# Fitting a helical minibinder to CheW

This site on CheW, a chemotaxis protein from Eubacteriales, poses a mixed chemical problem. Hydrophobic side chains on its strands lie among loops bearing charges and exposed backbone, so a binder has to cover the greasy surface without leaving buried polar groups short of partners. All structures and binding outcomes here come from prediction, and none has been measured.

Target sequence: MDNHIDTINQYVVFQLDEEYYGIAINLVETIEKVLEITRLPNAPYYVKGVINLRGEVIPVVDLRKRFKMEEKSVTEESRIIILSLDEMIVGILVDSSSEVITIEKEDIENTNNIVNAFEDDYIKGIGKVEGRIIIILDMLKILSQEVQEA

Starting binder, 94 residues: GKKINYFWQFMFALQMARKDFREFIREFGGGDWDEQFPEAVKFADFFEEAMKAFQEFMRRADDDDDEDIDSEEIFEYAREAFRELAERFRRRSQ

This is the structural model for those sequences.
Amino acid sequence: MDNHIDTINQYVVFQLDEEYYGIAINLVETIEKVLEITRLPNAPYYVKGVINLRGEVIPVVDLRKRFKMEEKSVTEESRIIILSLDEMIVGILVDSSSEVITIEKEDIENTNNIVNAFEDDYIKGIGKVEGRIIIILDMLKILSQEVQEA
Amino acid sequence: GKKINYFWQFMFALQMARKDFREFIREFGGGDWDEQFPEAVKFADFFEEAMKAFQEFMRRADDDDDEDIDSEEIFEYAREAFRELAERFRRRSQ
């Protein structure tokens, strides 16, 4: 394996409130400022709507709602992270733009110690990098799981 | 539930149909449709048709729990939006 193609162990980092989250960089197409979001009245409650990104219809997931966090108005620091998930393109709305960091496997605590306490299995693990805790997400599970109740 | 699955399947179908839209337009226009009708391939109008198709699909999905909507039918809803758009552009070019 050649280190010249080093997206392995790289994560795009974003914030919701004071907490840091990470997504494997190979899933991220781009990060956009918040575009005008067109509401979808009958969409799942955690879908804020759709955007028109250069002619593509991209559903935007409001992660705060998906995680049952308090609602927060979009600000100038808000971003939409555009993801490619099994060939579908999906945006996620987050509180602030992120950086890309490397988190080595040995710095990721396995979900066996933590996931059962969260009751949801969309958390892959917890990264600990230079004094920061980064919650690593499985975005496919976030979208594919049935969300109990509203 | 079923509505969440239908929603995501429709979104996927819509994005796939949009990828096929250029191929569809090319077949109608003899392979140079994009050059003849640059305005016709501006995909902002696609968004309007996509939203109409979504509303109709979700209305149908909400109508009845007796019959499942299979994936091929979902794709047909998405493709119809682009057929209507392509037909509209073809009429304008004449």
């Amino acid at each position: 394996m050649d280190n010249h193609i080093d997206t392995i162990n790289q994560y795009v980092v974003f914030q919701l409130d004071e907490e840091y989250y990470g997504i494997a960089i190979n899933l991220v197409e781009t990060i956009e400022k918040v575009l005008e979001i067109t509401r979808l009245p009958n969409a799942p409650y955690y879908v804020k709507g759709v955007i028109n990104l250069r002619g593509e219809v991209i559903p935007v997931v409001d992660l705060r709602k998906r995680f049952k966090m308090e609602e927060k108005s979009v600000t100038e620091e808000s971003r939409i992270i555009i993801l490619s998930l099994d060939e579908m393109i999906v945006g996620i709305l987050v509180d602030s733009s992120s950086e890309v960091i490397t988190i080595e496997k040995e710095d990721i605590e396995n979900t066996n110690n933590i996931v059962n306490a969260f009751e949801d299995d969309y958390i892959k693990g917890i990264g600990k990098v230079e004094g920061r805790i980064i919650i690593i997400l499985d975005m496919l599970k976030i979208l594919s799981q049935e969300v109990q109740e509203a | 539930g079923k509505k969440i699955n239908y929603f995501w399947q429709f979104m996927f179908a819509l994005q796939m149909a949009r990828k096929d839209f250029r191929e569809f337009i090319r077949e109608f226009g003899g392979g140079d449709w994009d050059e003849q009708f640059p305005e016709a391939v501006k995909f902002a109008d696609f968004f309007e048709e996509a939203m109409k198709a979504f509303q109709e699909f979700m209305r149908r999905a909400d109508d009845d729990d007796d019959e499942d909507i299979d994936s091929e039918e979902i794709f047909e809803y998405a493709r119809e939006a682009f057929r209507e758009l392509a037909e509209r552009f073809r009429r304008r070019s004449q």

At the start, the binder's helix 1 lays Phe7 and Trp8 around target Val47, while its Gln15 and Arg18 hydrogen-bond to target backbone. From helix 3, binder Phe46, Phe47 and Met51 meet target Val57, Val50 and Leu40, respectively. Each mutant is made from the running best, and its substitutions carry forward only if it scores above that design.

## F7Y, Q15E, M16E and K19R

This helix 1 mutant scores far below the starting design and has no reliable docking position. Binder Phe7 had been against target Leu40, Ala43, Pro44 and Val47, and binder Gln15 bonded to the backbone of target Val57 and Ile89; the other positions had no steady contact. A hydroxyl in a greasy pocket or a carboxylate facing backbone carbonyls could each be costly.

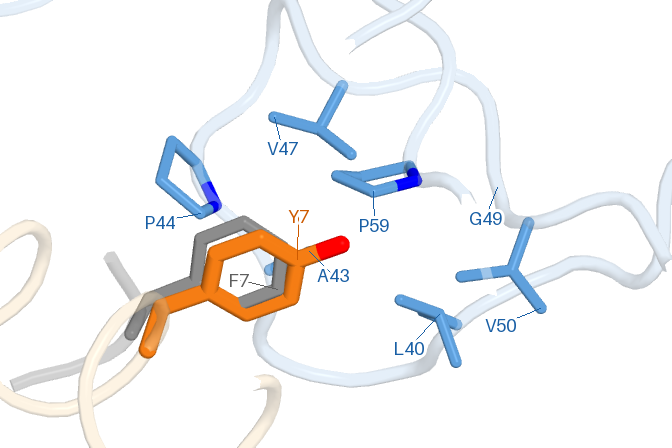
F7Y near target Leu40, Pro44 and Val47, with the old side chain gray, the new one orange and target residues blue. Dashes in these pictures mark polar contacts in a single prediction; only those that persist from model to model count as bonds in the text.

## L14M, Q15M, F47N and M51F

Predicted affinity decreases sharply, and the binder's placement becomes uncertain. Methionine cannot reproduce the hydrogen bonds of binder Gln15, and asparagine seems a poor replacement for binder Phe47 against target Thr38 and Val50. The substitutions at binder 14 and 51, beside target Val57 and Leu40 respectively, may contribute too.

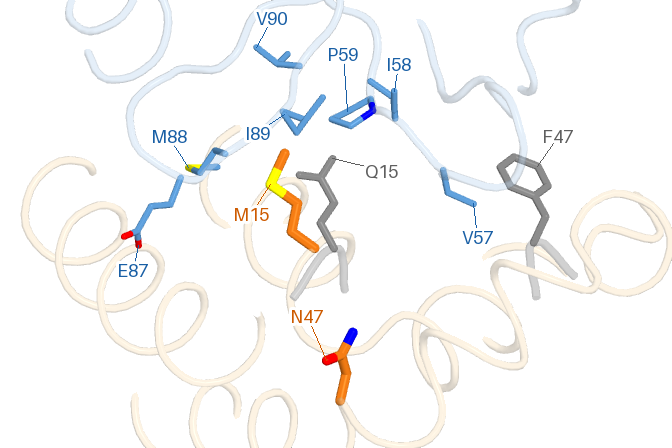
Q15M and F47N, with target Val57, Pro59, Met88 and Ile89.

## F54L

F54L is predicted to be advantageous and is carried forward. On helix 3, binder Phe54 had no steady contact, whereas leucine rests on target Leu40. The smaller, branched side chain probably lets the helices settle differently: binder Phe7 gains target Pro59 and binder Met11 gains target Val57, although binder Phe46 and Phe47 give up some packing.

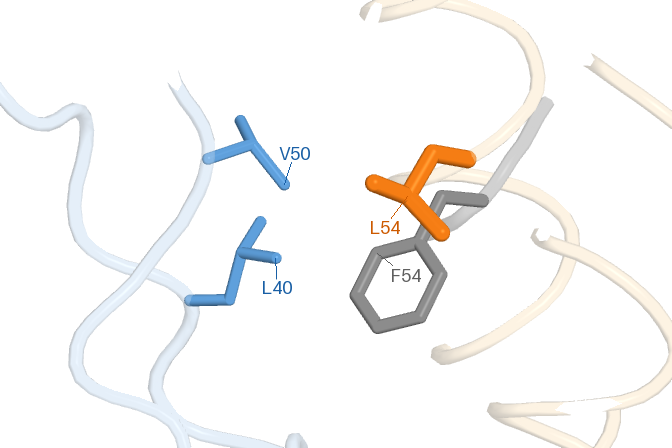
F54L beside target Leu40 and Val50.

## N5P and M58L

This pair scores below the running best, with no dependable model of the complex. Binder Asn5, in the N-terminal loop, had no steady partner, while binder Met58 lay against target Asn42. Leucine may lack methionine's reach, but this mutant cannot separate that from an effect of the proline.

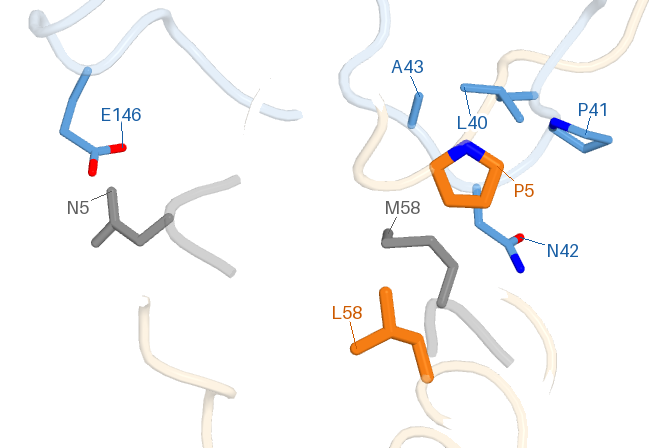
M58L and N5P laid onto the earlier design's pose, with target Leu40, Asn42 and Glu146.

## F12I and F43Q

Predicted affinity increases, and both substitutions stay. Binder Ile12 meets target Glu87 and Met88, and binder Gln43 meets target Arg54 and Gly55, just as the phenylalanines did. Binder Ile4 also reaches target Glu146. These partly charged surroundings may suit smaller or more polar side chains, though such similar contacts explain little.

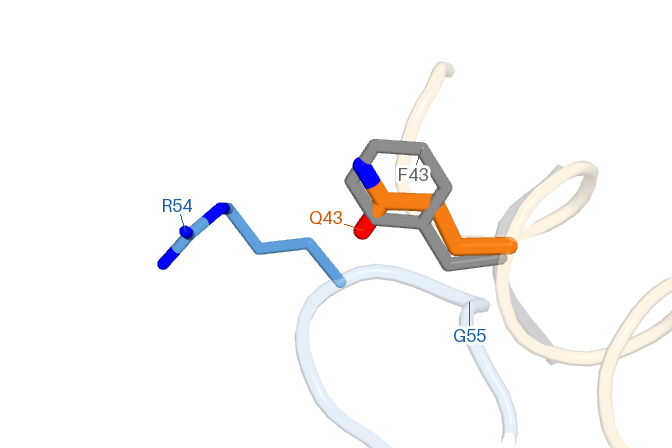
F43Q beside target Arg54 and Gly55.

## W8F, M11I, A44E and F46M

The mutant scores above the running best and replaces it. Binder Phe8 still touches target Tyr46 and Met88, but loses tryptophan's hydrogen bond to that tyrosine and much of its packing. Binder Ile11 keeps target Pro59 and trades Val57 for Met88. On helix 3, binder Glu44 has no steady partner and Met46 only grazes target Gly55. The contacts, thinner overall, do not account for the gain.

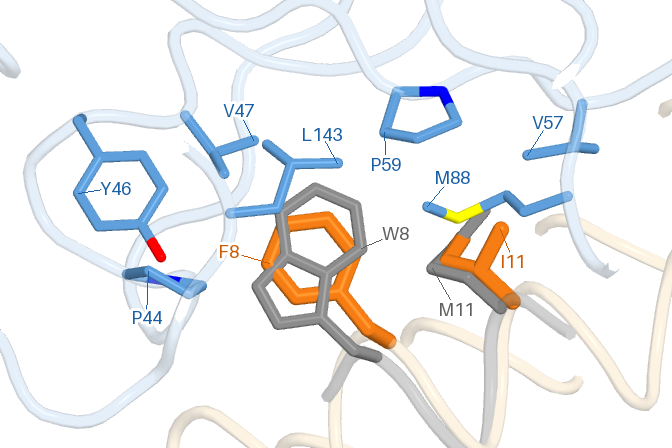
W8F and M11I among target Tyr46, Pro59 and Met88.

## N5Y, I11L, R18N and A50I

Together these are predicted to be very damaging, leaving no well-defined complex. Binder Arg18 had bonded to the backbone of target Arg54 and Gly55 and formed a salt bridge with target Glu56, which short, neutral asparagine is unlikely to match. Reshaping binder Ile11 over target Pro59, or adding bulk at binder 50 beside target Val57, could matter as much.

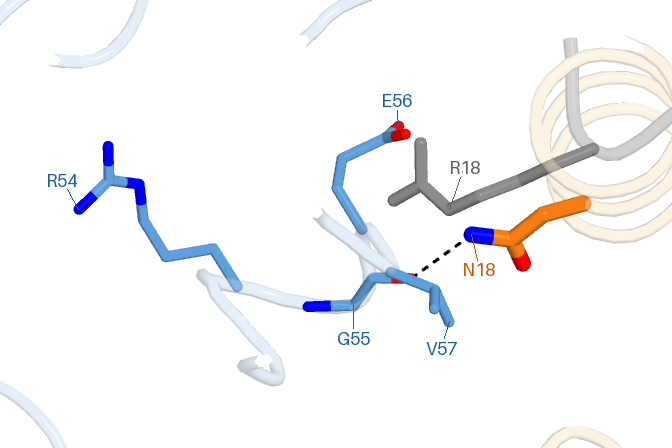
R18N near target Arg54, Gly55 and Glu56.

## N5P, R18A, A50Q and R59E

Here predicted affinity increases, giving a new running best. Binder Ala18 gives up arginine's polar bonds, but binder Gln50 now bonds to the backbone of target Gly55 and lies against Val57, while binder Arg22 picks up the backbone of target Arg54. This target loop apparently accepts partners from either helix, making binder Arg18 dispensable.

Binder Pro5 gains contact with target Pro44 and Gln145, which suggests that proline was not the main trouble when paired with M58L. Binder Glu59 only brushes target Asn42.

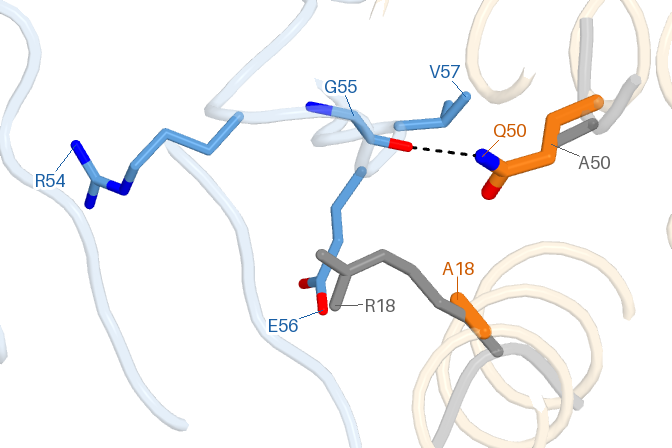
R18A and A50Q around target Arg54, Gly55, Glu56 and Val57.

## R22P and F47L

The pair scores far below the running best. Binder Pro22 loses arginine's bond to the target Arg54 backbone and its salt bridge with target Glu56, and proline may also distort helix 1. Binder Phe47 had covered target Val50, Ile51, Asn52 and Val57, of which leucine retains only Asn52. Either loss could explain the drop.

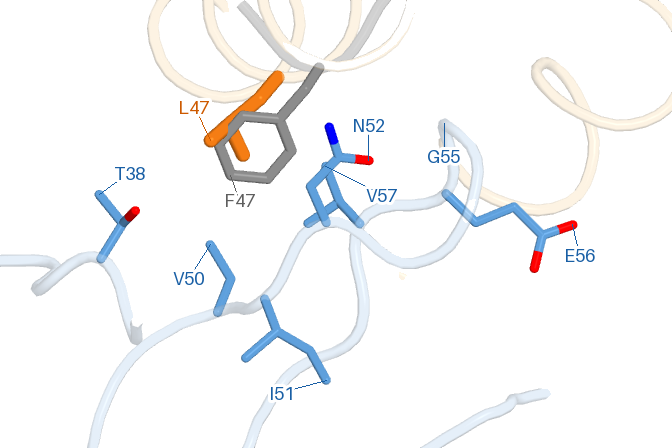
F47L with target Val50, Ile51, Asn52 and Val57.

## K42I, Q55I and D63A

These helix 3 substitutions are predicted to be advantageous and are kept. Binder positions 42 and 63 have no steady contact before or after, and Ile55 skims target Leu40 as glutamine did. Binder Arg22 even loses its salt bridge to target Glu56. The contacts offer no explanation, though an effect on the binder's own fold is possible.

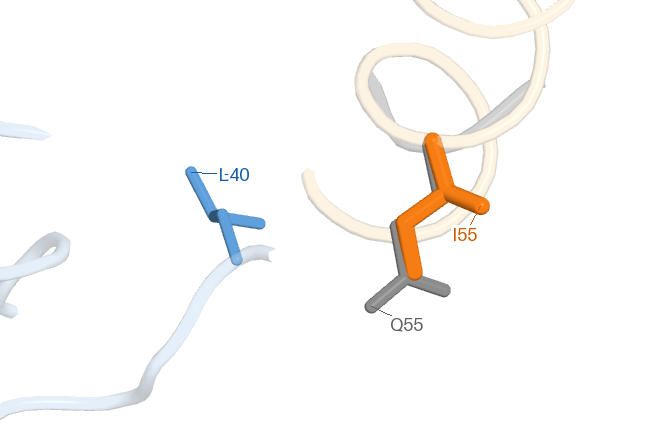
Q55I near target Leu40.

## Q15K, Q43F, Q50N and L54F

Predicted affinity decreases steeply, and the binder cannot be placed with confidence. Lysine lacks the donor and acceptor pairing of binder Gln15, and asparagine at binder 50 may fall short of target Gly55. The other substitutions restore the starting phenylalanines, undoing the favorable F54L, so several causes are plausible.

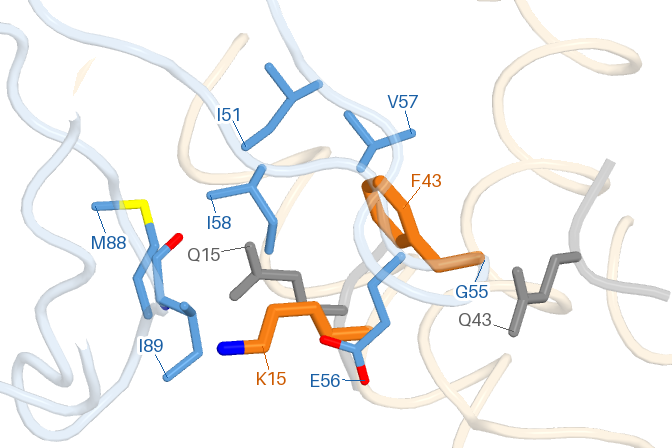
Q15K and Q43F laid onto the earlier design's pose, with target Gly55, Val57 and Ile89.

## F8D, I11L, R22K and Q43R

This combination scores far below the running best and yields no trustworthy pose. By now binder Phe8 nestles among target Tyr46, Val47, Pro59, Val61, Met88 and Leu143, where burying aspartate should be expensive. That is the likeliest cause, but I11L also alters the neighboring packing, R22K may weaken the bond to target Arg54, and Q43R adds positive charge near that same arginine.

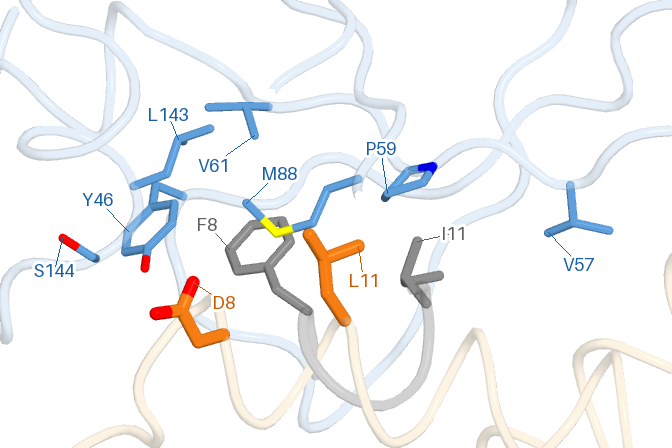
F8D and I11L among target Tyr46, Pro59, Met88 and Leu143.

## I4M, F7W, R22Q and Q50M

The set is predicted to be severely damaging, with no clear binding arrangement. Tryptophan may overfill the space that binder Phe7 occupies between target Leu40, Pro44 and Pro59. Binder Met50 cannot make glutamine's bond to target Gly55, and binder Gln22 may not reach target Arg54. Binder Ile4 had only glancing contacts to lose.

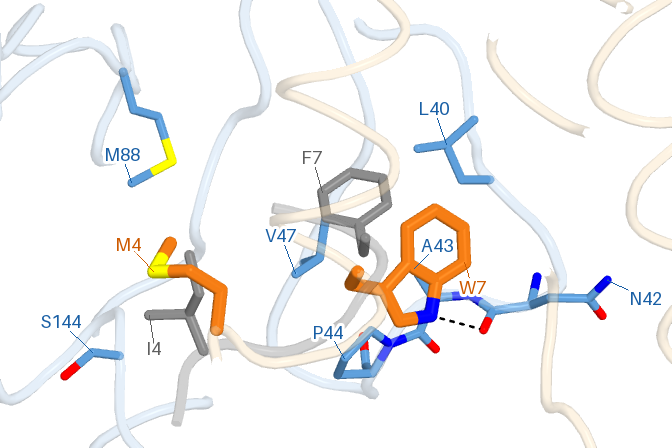
F7W and I4M, with target Leu40, Pro44, Val47 and Ser144.

## K2L, F8Y and Q43K

A large decrease in predicted affinity follows. Binder Tyr8 keeps target Met88 and Leu143 and gains Ser144, but leaves Tyr46, Val47, Pro59 and Val61, perhaps because its hydroxyl resists burial. Binder Leu2 loses lysine's salt bridge to target Asp121 and its packing along the target's C-terminal tail. Binder Lys43 retains only a light touch on target Gly55.

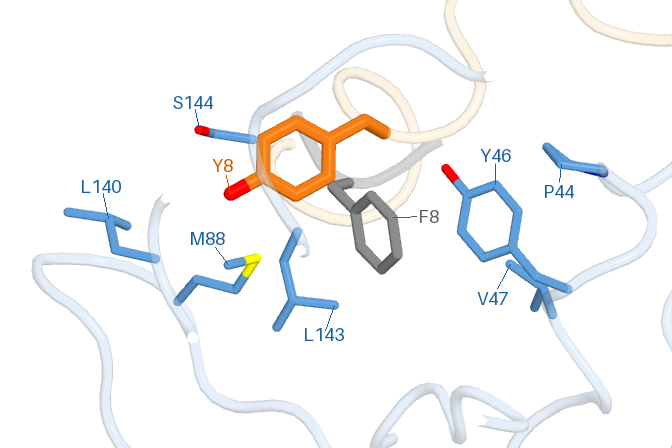
F8Y among target Tyr46, Met88, Leu143 and Ser144.

## I11W, F47R and L54V

This mutant also scores far below the running best. Binder Arg47 holds only target Asn52, abandoning the hydrophobic residues that phenylalanine covered. Binder Trp11 gains target Val50 and Val57 but leaves Met88, while binder Val54 stays on target Leu40. The binder's N-terminus also lets go of target Val147, so the new packing seems a poor exchange.

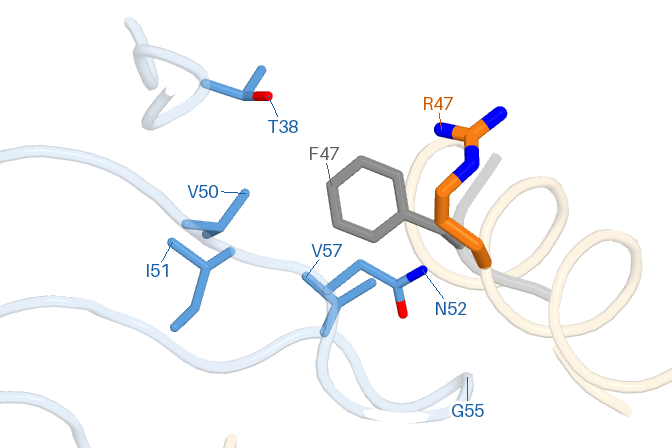
F47R with target Val50, Asn52 and Val57.

## A18V, R22K, F47W and L54K

Predicted affinity decreases greatly, and no convincing complex emerges. Binder Lys54 would bring a charge to target Leu40, and binder Trp47 may be too broad for the surface around target Val50. Neither effect can be separated from the helix 1 substitutions facing target Arg54 and Glu56.

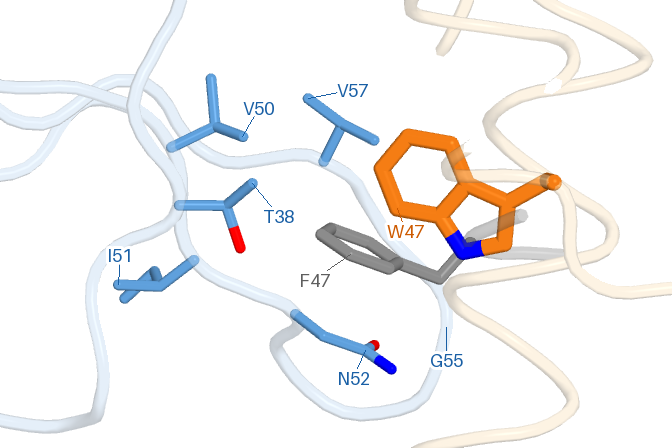
F47W laid onto the earlier design's pose, with target Val50, Asn52 and Val57.

## F7L

On its own, F7L is predicted to be highly damaging. Binder Leu7 keeps target Leu40 and Pro44 but no longer reaches Ala43, Val47 or Pro59, and the binder's N-terminal loop loses contacts too. Because this substitution is isolated, it argues that hydrophobicity alone is insufficient here: the pocket seems to need the size and flat shape of a phenyl ring.

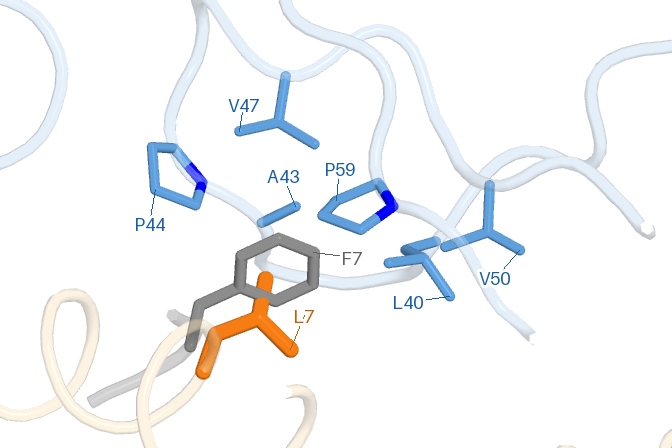
F7L among target Leu40, Ala43, Pro44, Val47 and Pro59.

## G1S, K3E and I69L

These loop substitutions are predicted to be tolerated, scoring about level with the running best, and are not kept. Binder Gly1 and Lys3 had paired backbone to backbone with target Val147 and Gln145, whereas their replacements merely graze target Ser144. Binder position 69 has no steady contact either way. The terminal hydrogen bonds therefore appear to add little.

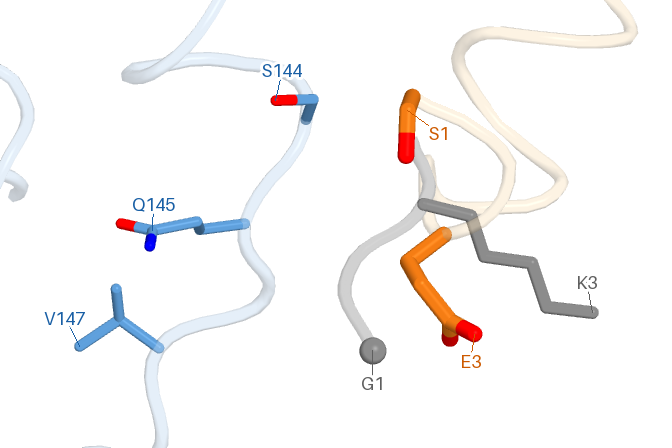
K3E and G1S near target Ser144, Gln145 and Val147.

## What CheW wants from a binder

The overall best design scores far above the start and has a confidently predicted interface. It carries N5P, W8F, M11I, F12I, R18A, K42I, F43Q, A44E, F46M, A50Q, F54L, Q55I, R59E and D63A.

Final sequence: GKKIPYFFQFIIALQMAAKDFREFIREFGGGDWDEQFPEAVIQEDMFEEQMKALIEFMERADADDDEDIDSEEIFEYAREAFRELAERFRRRSQ

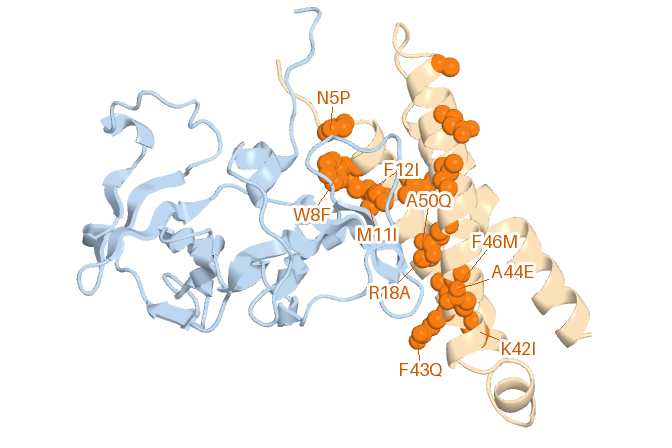
The final complex, with the target pale blue, the binder pale orange and side chains that differ from the start as orange spheres.

The predictions favor a closely fitted hydrophobic center. Binder Phe7 fills the pocket by target Leu40 and Pro44, binder Phe8 sits between target Tyr46 and Met88, and binder Phe47 covers target Val50 and Val57. Around them, the binder's Ile11, Ile12, Met51 and Leu54 supply nonaromatic packing. The preferences for Phe7 and Leu54 rest on single substitutions, while the others are inferred from contacts and combined changes.

At the rim, the predictions favor side chains that hydrogen-bond to exposed target backbone: binder Gln15 to target Val57 and Ile89, binder Gln50 to target Gly55, and binder Arg22 to target Arg54. Neutral binder Gln43 alongside them, and binder Lys2 near target Asp121, also look worth keeping.

They argue against charges or hydroxyls in the hydrophobic center, shrinking or enlarging the rings at binder 7 and 47, proline within helix 1, and removing a hydrogen-bond partner from that rim without supplying another.